User: The target is a cupin domain-containing protein from Pseudonocardiaceae, and the binder is a nanobody, with residues numbered sequentially along each chain rather than by an antibody scheme.

Target: MSEHPTVTAVDALAAELLDEAESHSARRTARTLVSGNSLRSTLIAMLTGTELAEHDSPPAGTLHVLGGTVLLRTPSRQWELAEGDLVPLPPERHSVYALSDATLLLTVALH

Starting nanobody: EVQLVESGGGLVQAGGSLRLSCVASGITFDFFSMAWYRQPPGNERDWVATILDDAIDYADSVKGRFTVSRDNAKNTLYLQMNSLEPEDTATYYCWDDDNGIWGQGTLVTVSS

What is the site like?

Expert: It spans strands and neighbouring loops, mixing the target's basic R28 and R40, nonpolar I44 and L52, and histidines H24 and H55. All structures and effects on binding here come from computation, not experiment.

User: Each step is compared with the best design so far, the incumbent. What does D54R do in the nanobody's CDR2?

Expert: It is predicted to be strongly deleterious. D54 only grazes target H55, and with arginine no reliable binding pose emerges. So faint a contact does little to explain the loss.

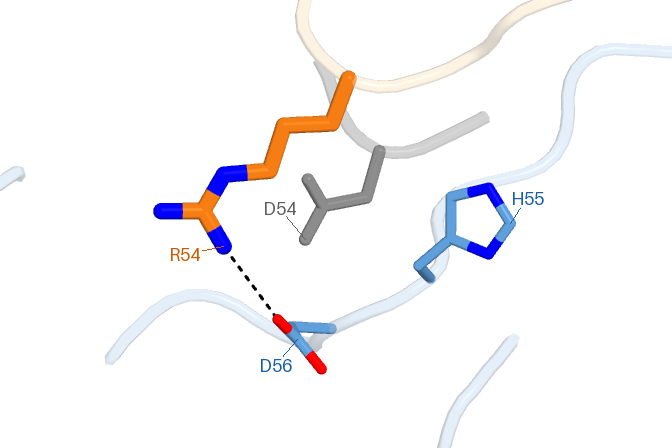
D54R near target H55 and D56, with the old side chain gray, the new one orange and target residues blue. These views use one predicted model apiece and draw its polar contacts as dashes; the description keeps to bonds found in a majority of the models.

User: What about D97Q in CDR3?

Expert: Predicted binding falls sharply. D97 hydrogen-bonds to target T29, and although glutamine can also form hydrogen bonds, the variant cannot be placed with confidence.

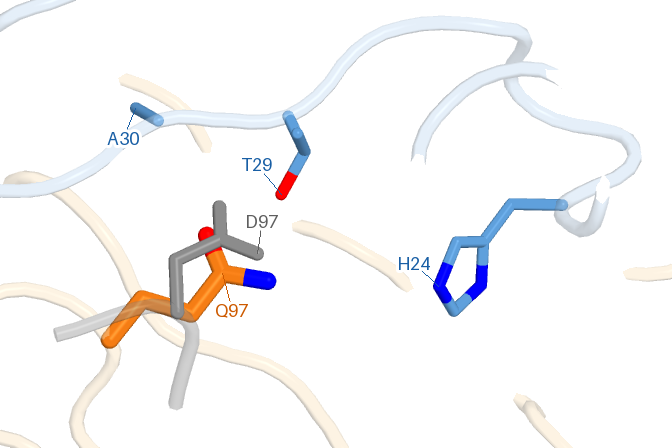
D97Q with target H24, T29 and A30.

User: And F29G in CDR1?

Expert: This mutation is predicted to boost binding greatly and is carried forward. Neither residue contacts the target steadily, but the pose shifts: binder Y37 gains a hydrogen bond to target H24, and binder D53 a salt bridge to target R40. Glycine may free the loop to settle differently.

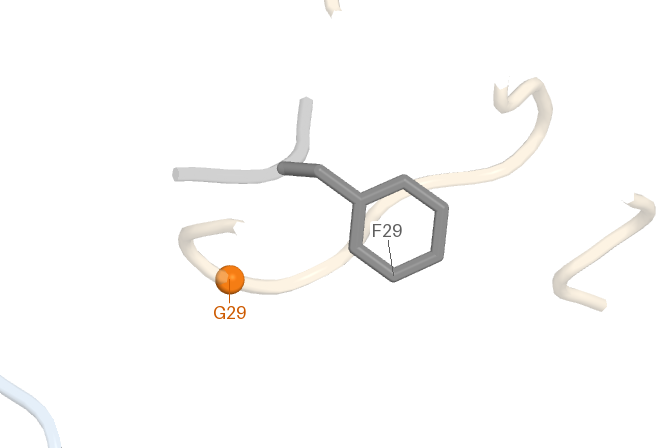
F29G, with the old binder laid onto the new pose and no target residue close enough to draw.

User: How does D57S in CDR2 fare?

Expert: It is predicted to be highly deleterious. Serine keeps the hydrogen bond to target A53's backbone but loses aspartate's salt bridge to target R28 and its packing against target L52 and A53. The charge pair probably anchors this loop.

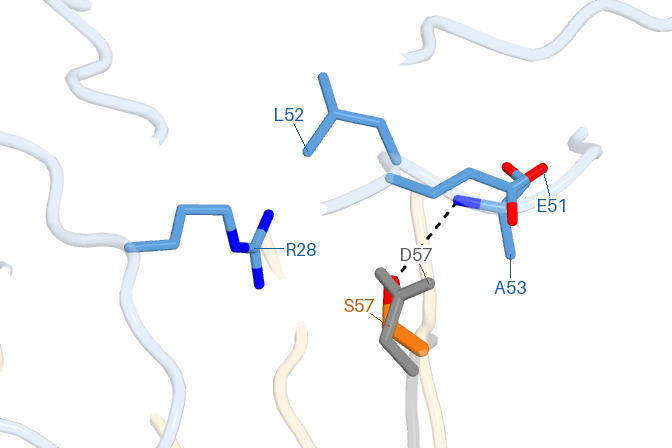
D57S among target R28, L52 and A53.

User: What happens with F32Q in CDR1?

Expert: The prediction is much weaker binding. F32 rests against target R40 and T42, whereas glutamine yields no dependable pose. A flat ring may suit the arginine better than a flexible amide does.

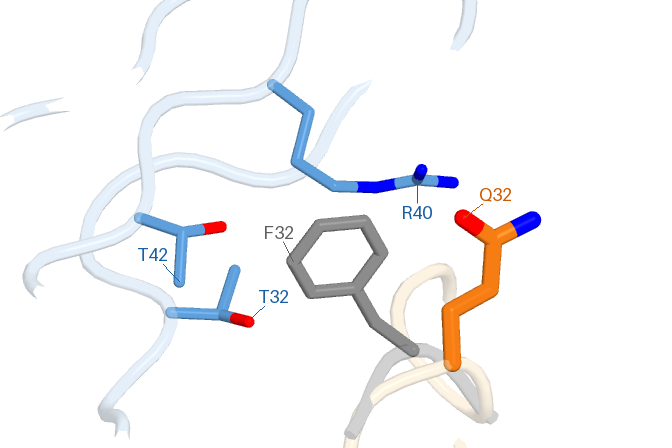
F32Q by target R40 and T42, with the variant laid onto the earlier pose.

User: And F32D?

Expert: Aspartate is also predicted to diminish binding steeply. It could in principle pair with target R40, but the ring's packing is gone and the docking becomes uncertain.

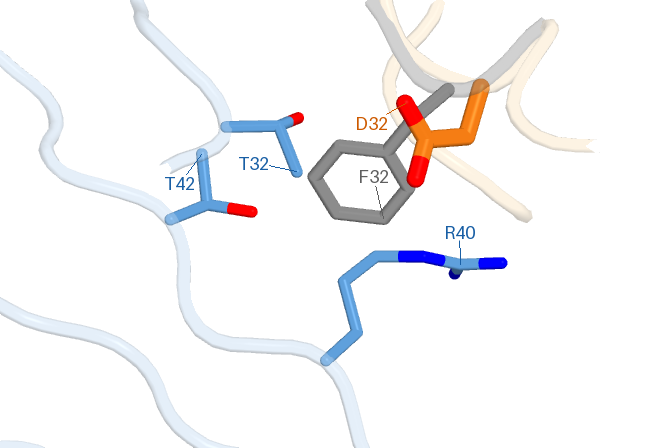
F32D by target R40 and T42, with the variant laid onto the earlier pose.

User: What about D54K/I56L/W95Y, across CDR2 and CDR3?

Expert: The combination is predicted to be severely deleterious. In the incumbent, D54 lies against target H55, I56 brushes target A53, and W95 packs against target H24. The variant has no trustworthy pose, and no single mutation can be blamed.

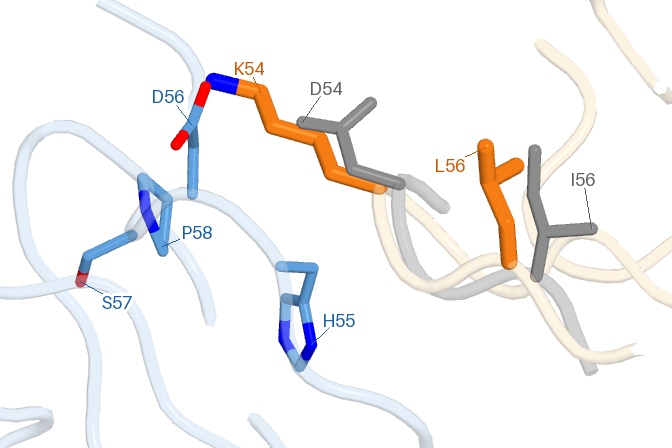
D54K/I56L near target H55, D56 and P58.

User: What does L52F do in CDR2?

Expert: Predicted binding drops a long way. Binder L52 contacts target I44, while phenylalanine reaches target A30, I44, L52 and L106, but in a different pose. The ring may be too bulky for the original arrangement.

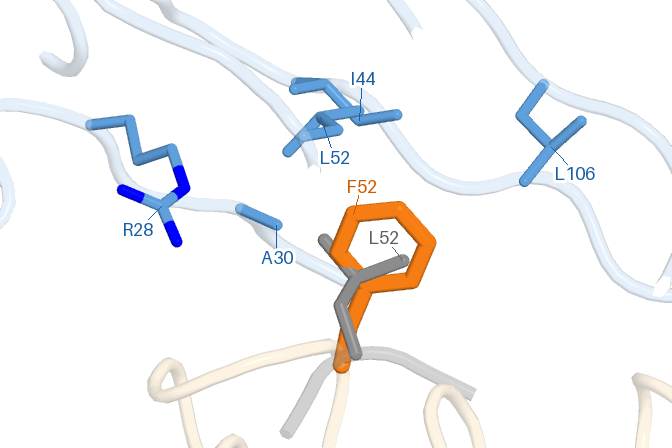
L52F among target A30, I44, L52 and L106.

User: And D57E?

Expert: A large loss of binding is predicted. Glutamate preserves the charge, yet no convincing pose remains. Together with serine, this suggests that engaging target R28 and A53 takes both aspartate's charge and its short reach.

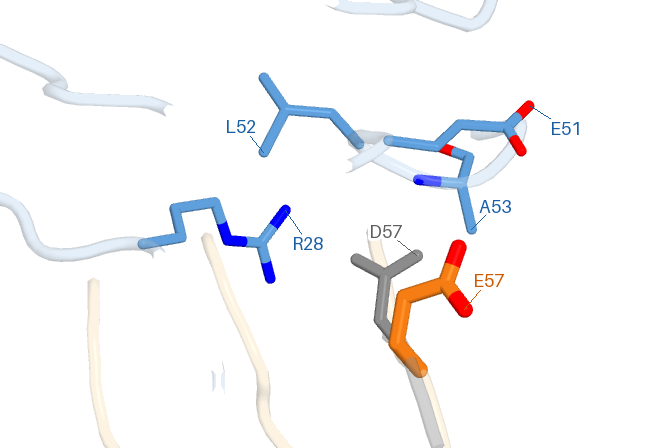
D57E beside target R28, L52 and A53.

User: How about D53L in CDR2?

Expert: It is predicted to diminish binding greatly. The salt bridge to target R40 gives way to packing against target H55, the pose shifts, and binder D98 loses its hydrogen bond to target T32's backbone. Nonpolar contact seems a poor substitute for that charge pair.

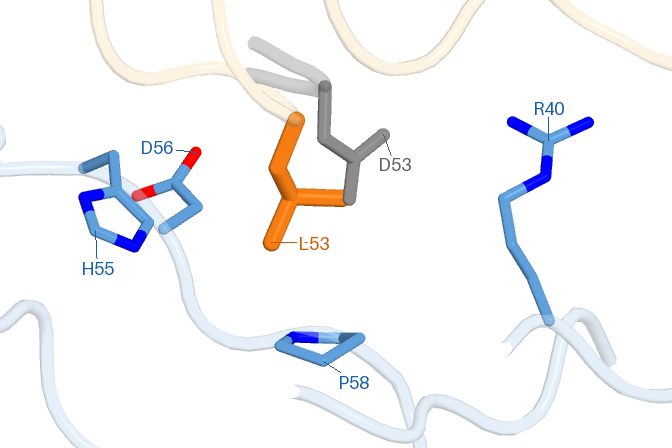
D53L with target R40 and H55.

User: What comes of L52P?

Expert: Proline is predicted to be very deleterious. Leucine's contact with target I44 is replaced by no well-defined pose, perhaps because proline constrains the backbone and has less reach.

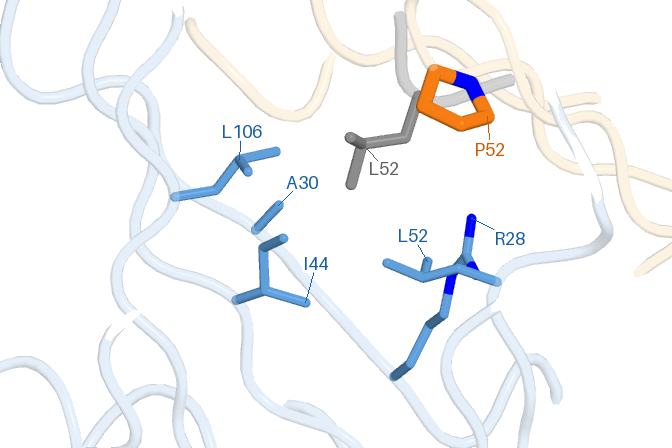
L52P near target A30, I44 and L52, with the variant laid onto the earlier pose.

User: And D97L?

Expert: Binding is expected to weaken drastically. D97 hydrogen-bonds to target T29 and, through the backbone, to target R31. Leucine's side chain cannot form hydrogen bonds, but with the pose unresolved, the cause is uncertain.

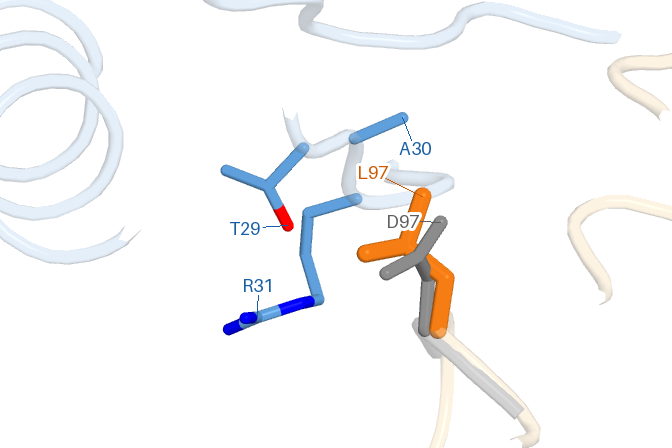
D97L by target T29, A30 and R31, with the variant laid onto the earlier pose.

User: What does S33N do in CDR1?

Expert: It is predicted to be beneficial and joins the incumbent. Serine hardly reaches target A30, whereas asparagine packs against it and hydrogen-bonds to target T32, so the longer polar group seems to fill a gap. Binder L52 also moves from target I44 toward R28 and A30.

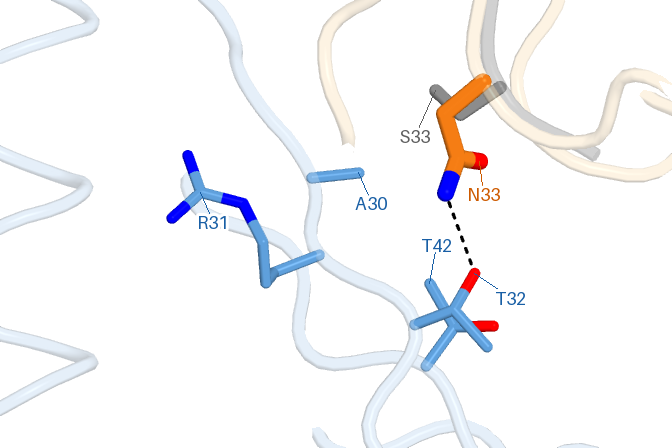
S33N beside target A30 and T32.

User: What about D54Y?

Expert: Tyrosine is predicted to boost binding, so it is kept. Where aspartate only lay against target H55, the ring sits among target E54, D56, P58, L89, H94, L106 and V108. The residue also hydrogen-bonds to target H94 and, backbone to backbone, to target H55 and D56. This partly nonpolar pocket plausibly suits a polar-tipped ring better than a charged group, although some contacts elsewhere lapse, including binder Y37's bond to target H24.

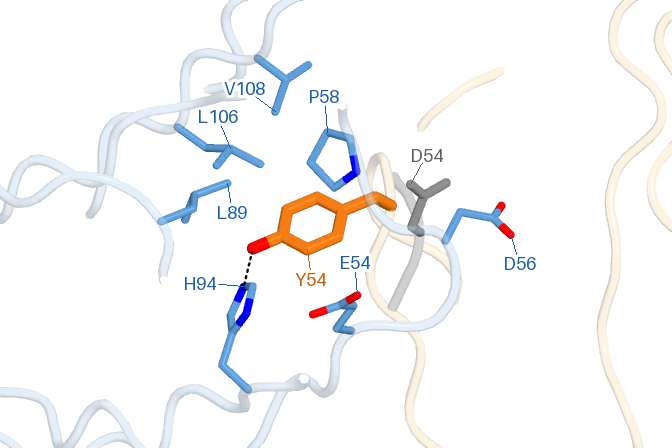
D54Y among target D56, P58, L89, H94, L106 and V108.

User: And F32Y?

Expert: The mutation is predicted to be neutral, and F32 stays. Either ring lies against target R40, and the hydroxyl adds no evident contact.

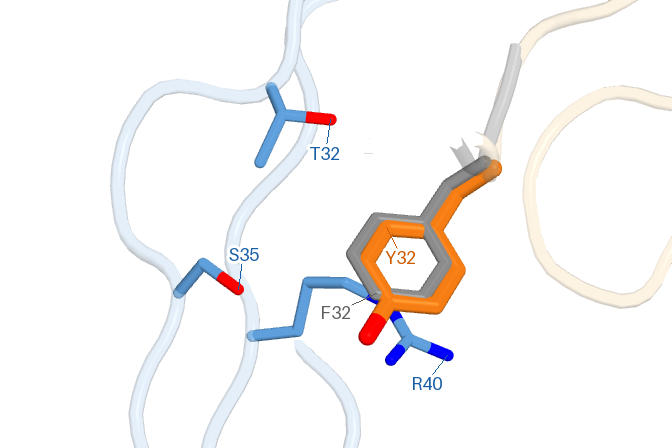
F32Y next to target R40.

User: How does F32D behave in this incumbent?

Expert: It is again predicted to be strongly deleterious. Aspartate keeps contact with target R40 and even forms a salt bridge, while CDR2 contacts rearrange and binder T50 leaves target R28. The position apparently prefers an aromatic face to a complementary charge.

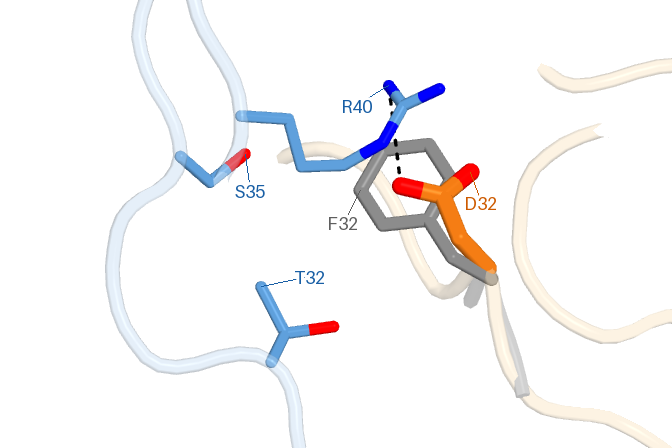
F32D with target T32, S35 and R40.

User: What about A55R in CDR2?

Expert: Predicted binding declines markedly. Arginine keeps alanine's contact with target L52, adds packing against target H55, and hydrogen-bonds to target H94 and A53's backbone. Meanwhile binder T50 loses target R28 and binder D53 loses its bond to target T42. The contacts don't clearly explain the decline, though confining a charge may be costly.

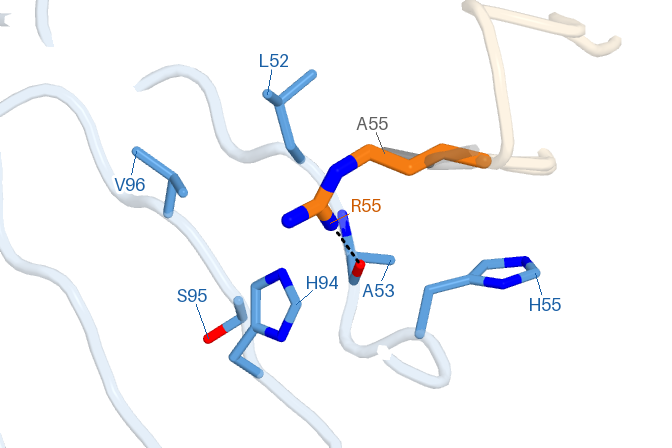
A55R among target L52, A53, H55 and H94.

User: What does L52I/A55I/D97M do?

Expert: The set is predicted to be beneficial and becomes the incumbent. Binder I52 retains target R28 and A30 while exchanging target L52 for I44. Binder I55 extends alanine's contact with target L52 to H55. Binder M97 gives up the hydrogen bond to target T29 but packs against T29 and A30, so that bond is dispensable here. Better nonpolar fit may explain the gain, but no mutation can be credited alone.

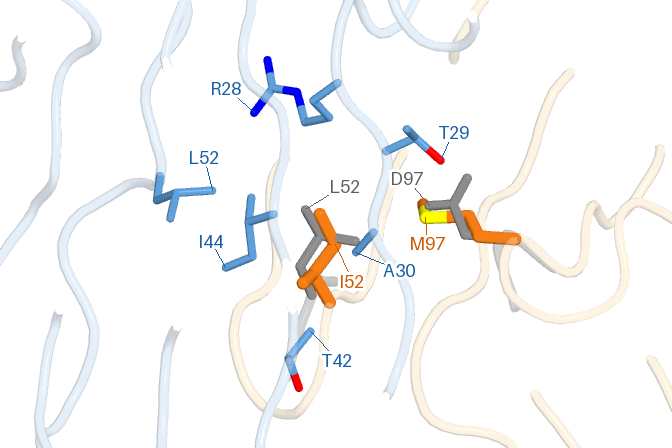
L52I/D97M with target R28, T29, A30, I44 and L52.

User: And D30E in CDR1?

Expert: Predicted binding is essentially unchanged, so D30 remains. Aspartate hydrogen-bonds to target S35 and glutamate merely skims it, suggesting that this bond contributes little.

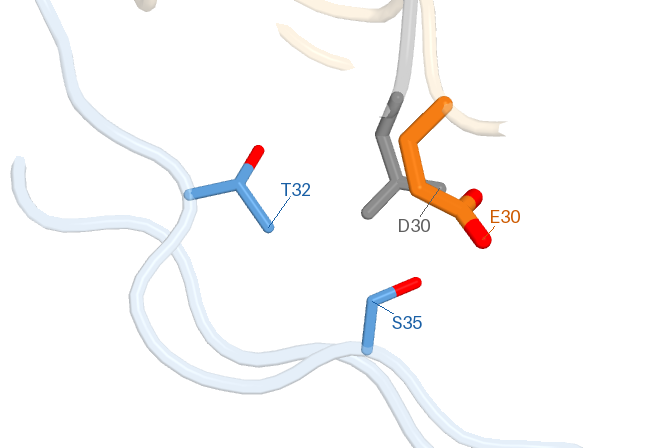
D30E near target T32 and S35.

User: Which design is best overall?

Expert: The one carrying F29G/S33N/L52I/D54Y/A55I/D97M. It has a confidently modelled interface and is predicted to bind far better than the start.

Final nanobody: EVQLVESGGGLVQAGGSLRLSCVASGITGDFFNMAWYRQPPGNERDWVATIIDYIIDYADSVKGRFTVSRDNAKNTLYLQMNSLEPEDTATYYCWDMDNGIWGQGTLVTVSS

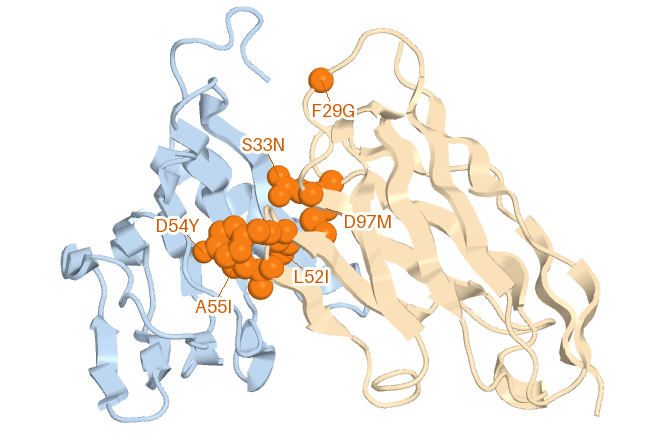
The final complex, with the target pale blue, the binder pale orange and side chains that differ from the start as orange spheres.

User: So what does this target want from a binder?

Expert: The predictions favor aspartates at binder positions 53 and 57, paired with target R40 and R28, and an aromatic ring at 32 against target R40. They also favor tyrosine at 54 near target H55, P58 and V108, asparagine at 33 bonding to target T32, and glycine at 29, which seems to act indirectly.

Isoleucines at binder 52 and 55 with methionine at 97 are favored as a group, covering target T29, A30, I44 and L52. Binder W47 and W95 pack around target H24 to R28, though neither is varied alone, and binder position 30 accepts either acid.

On the binder, the predictions argue against arginine at 54 or 55, phenylalanine or proline at 52, glutamine or aspartate at 32, glutamine or leucine at 97, leucine at 53, and serine or glutamate at 57. Extra contacts are not enough in these models, and side-chain shape appears to matter as much as charge.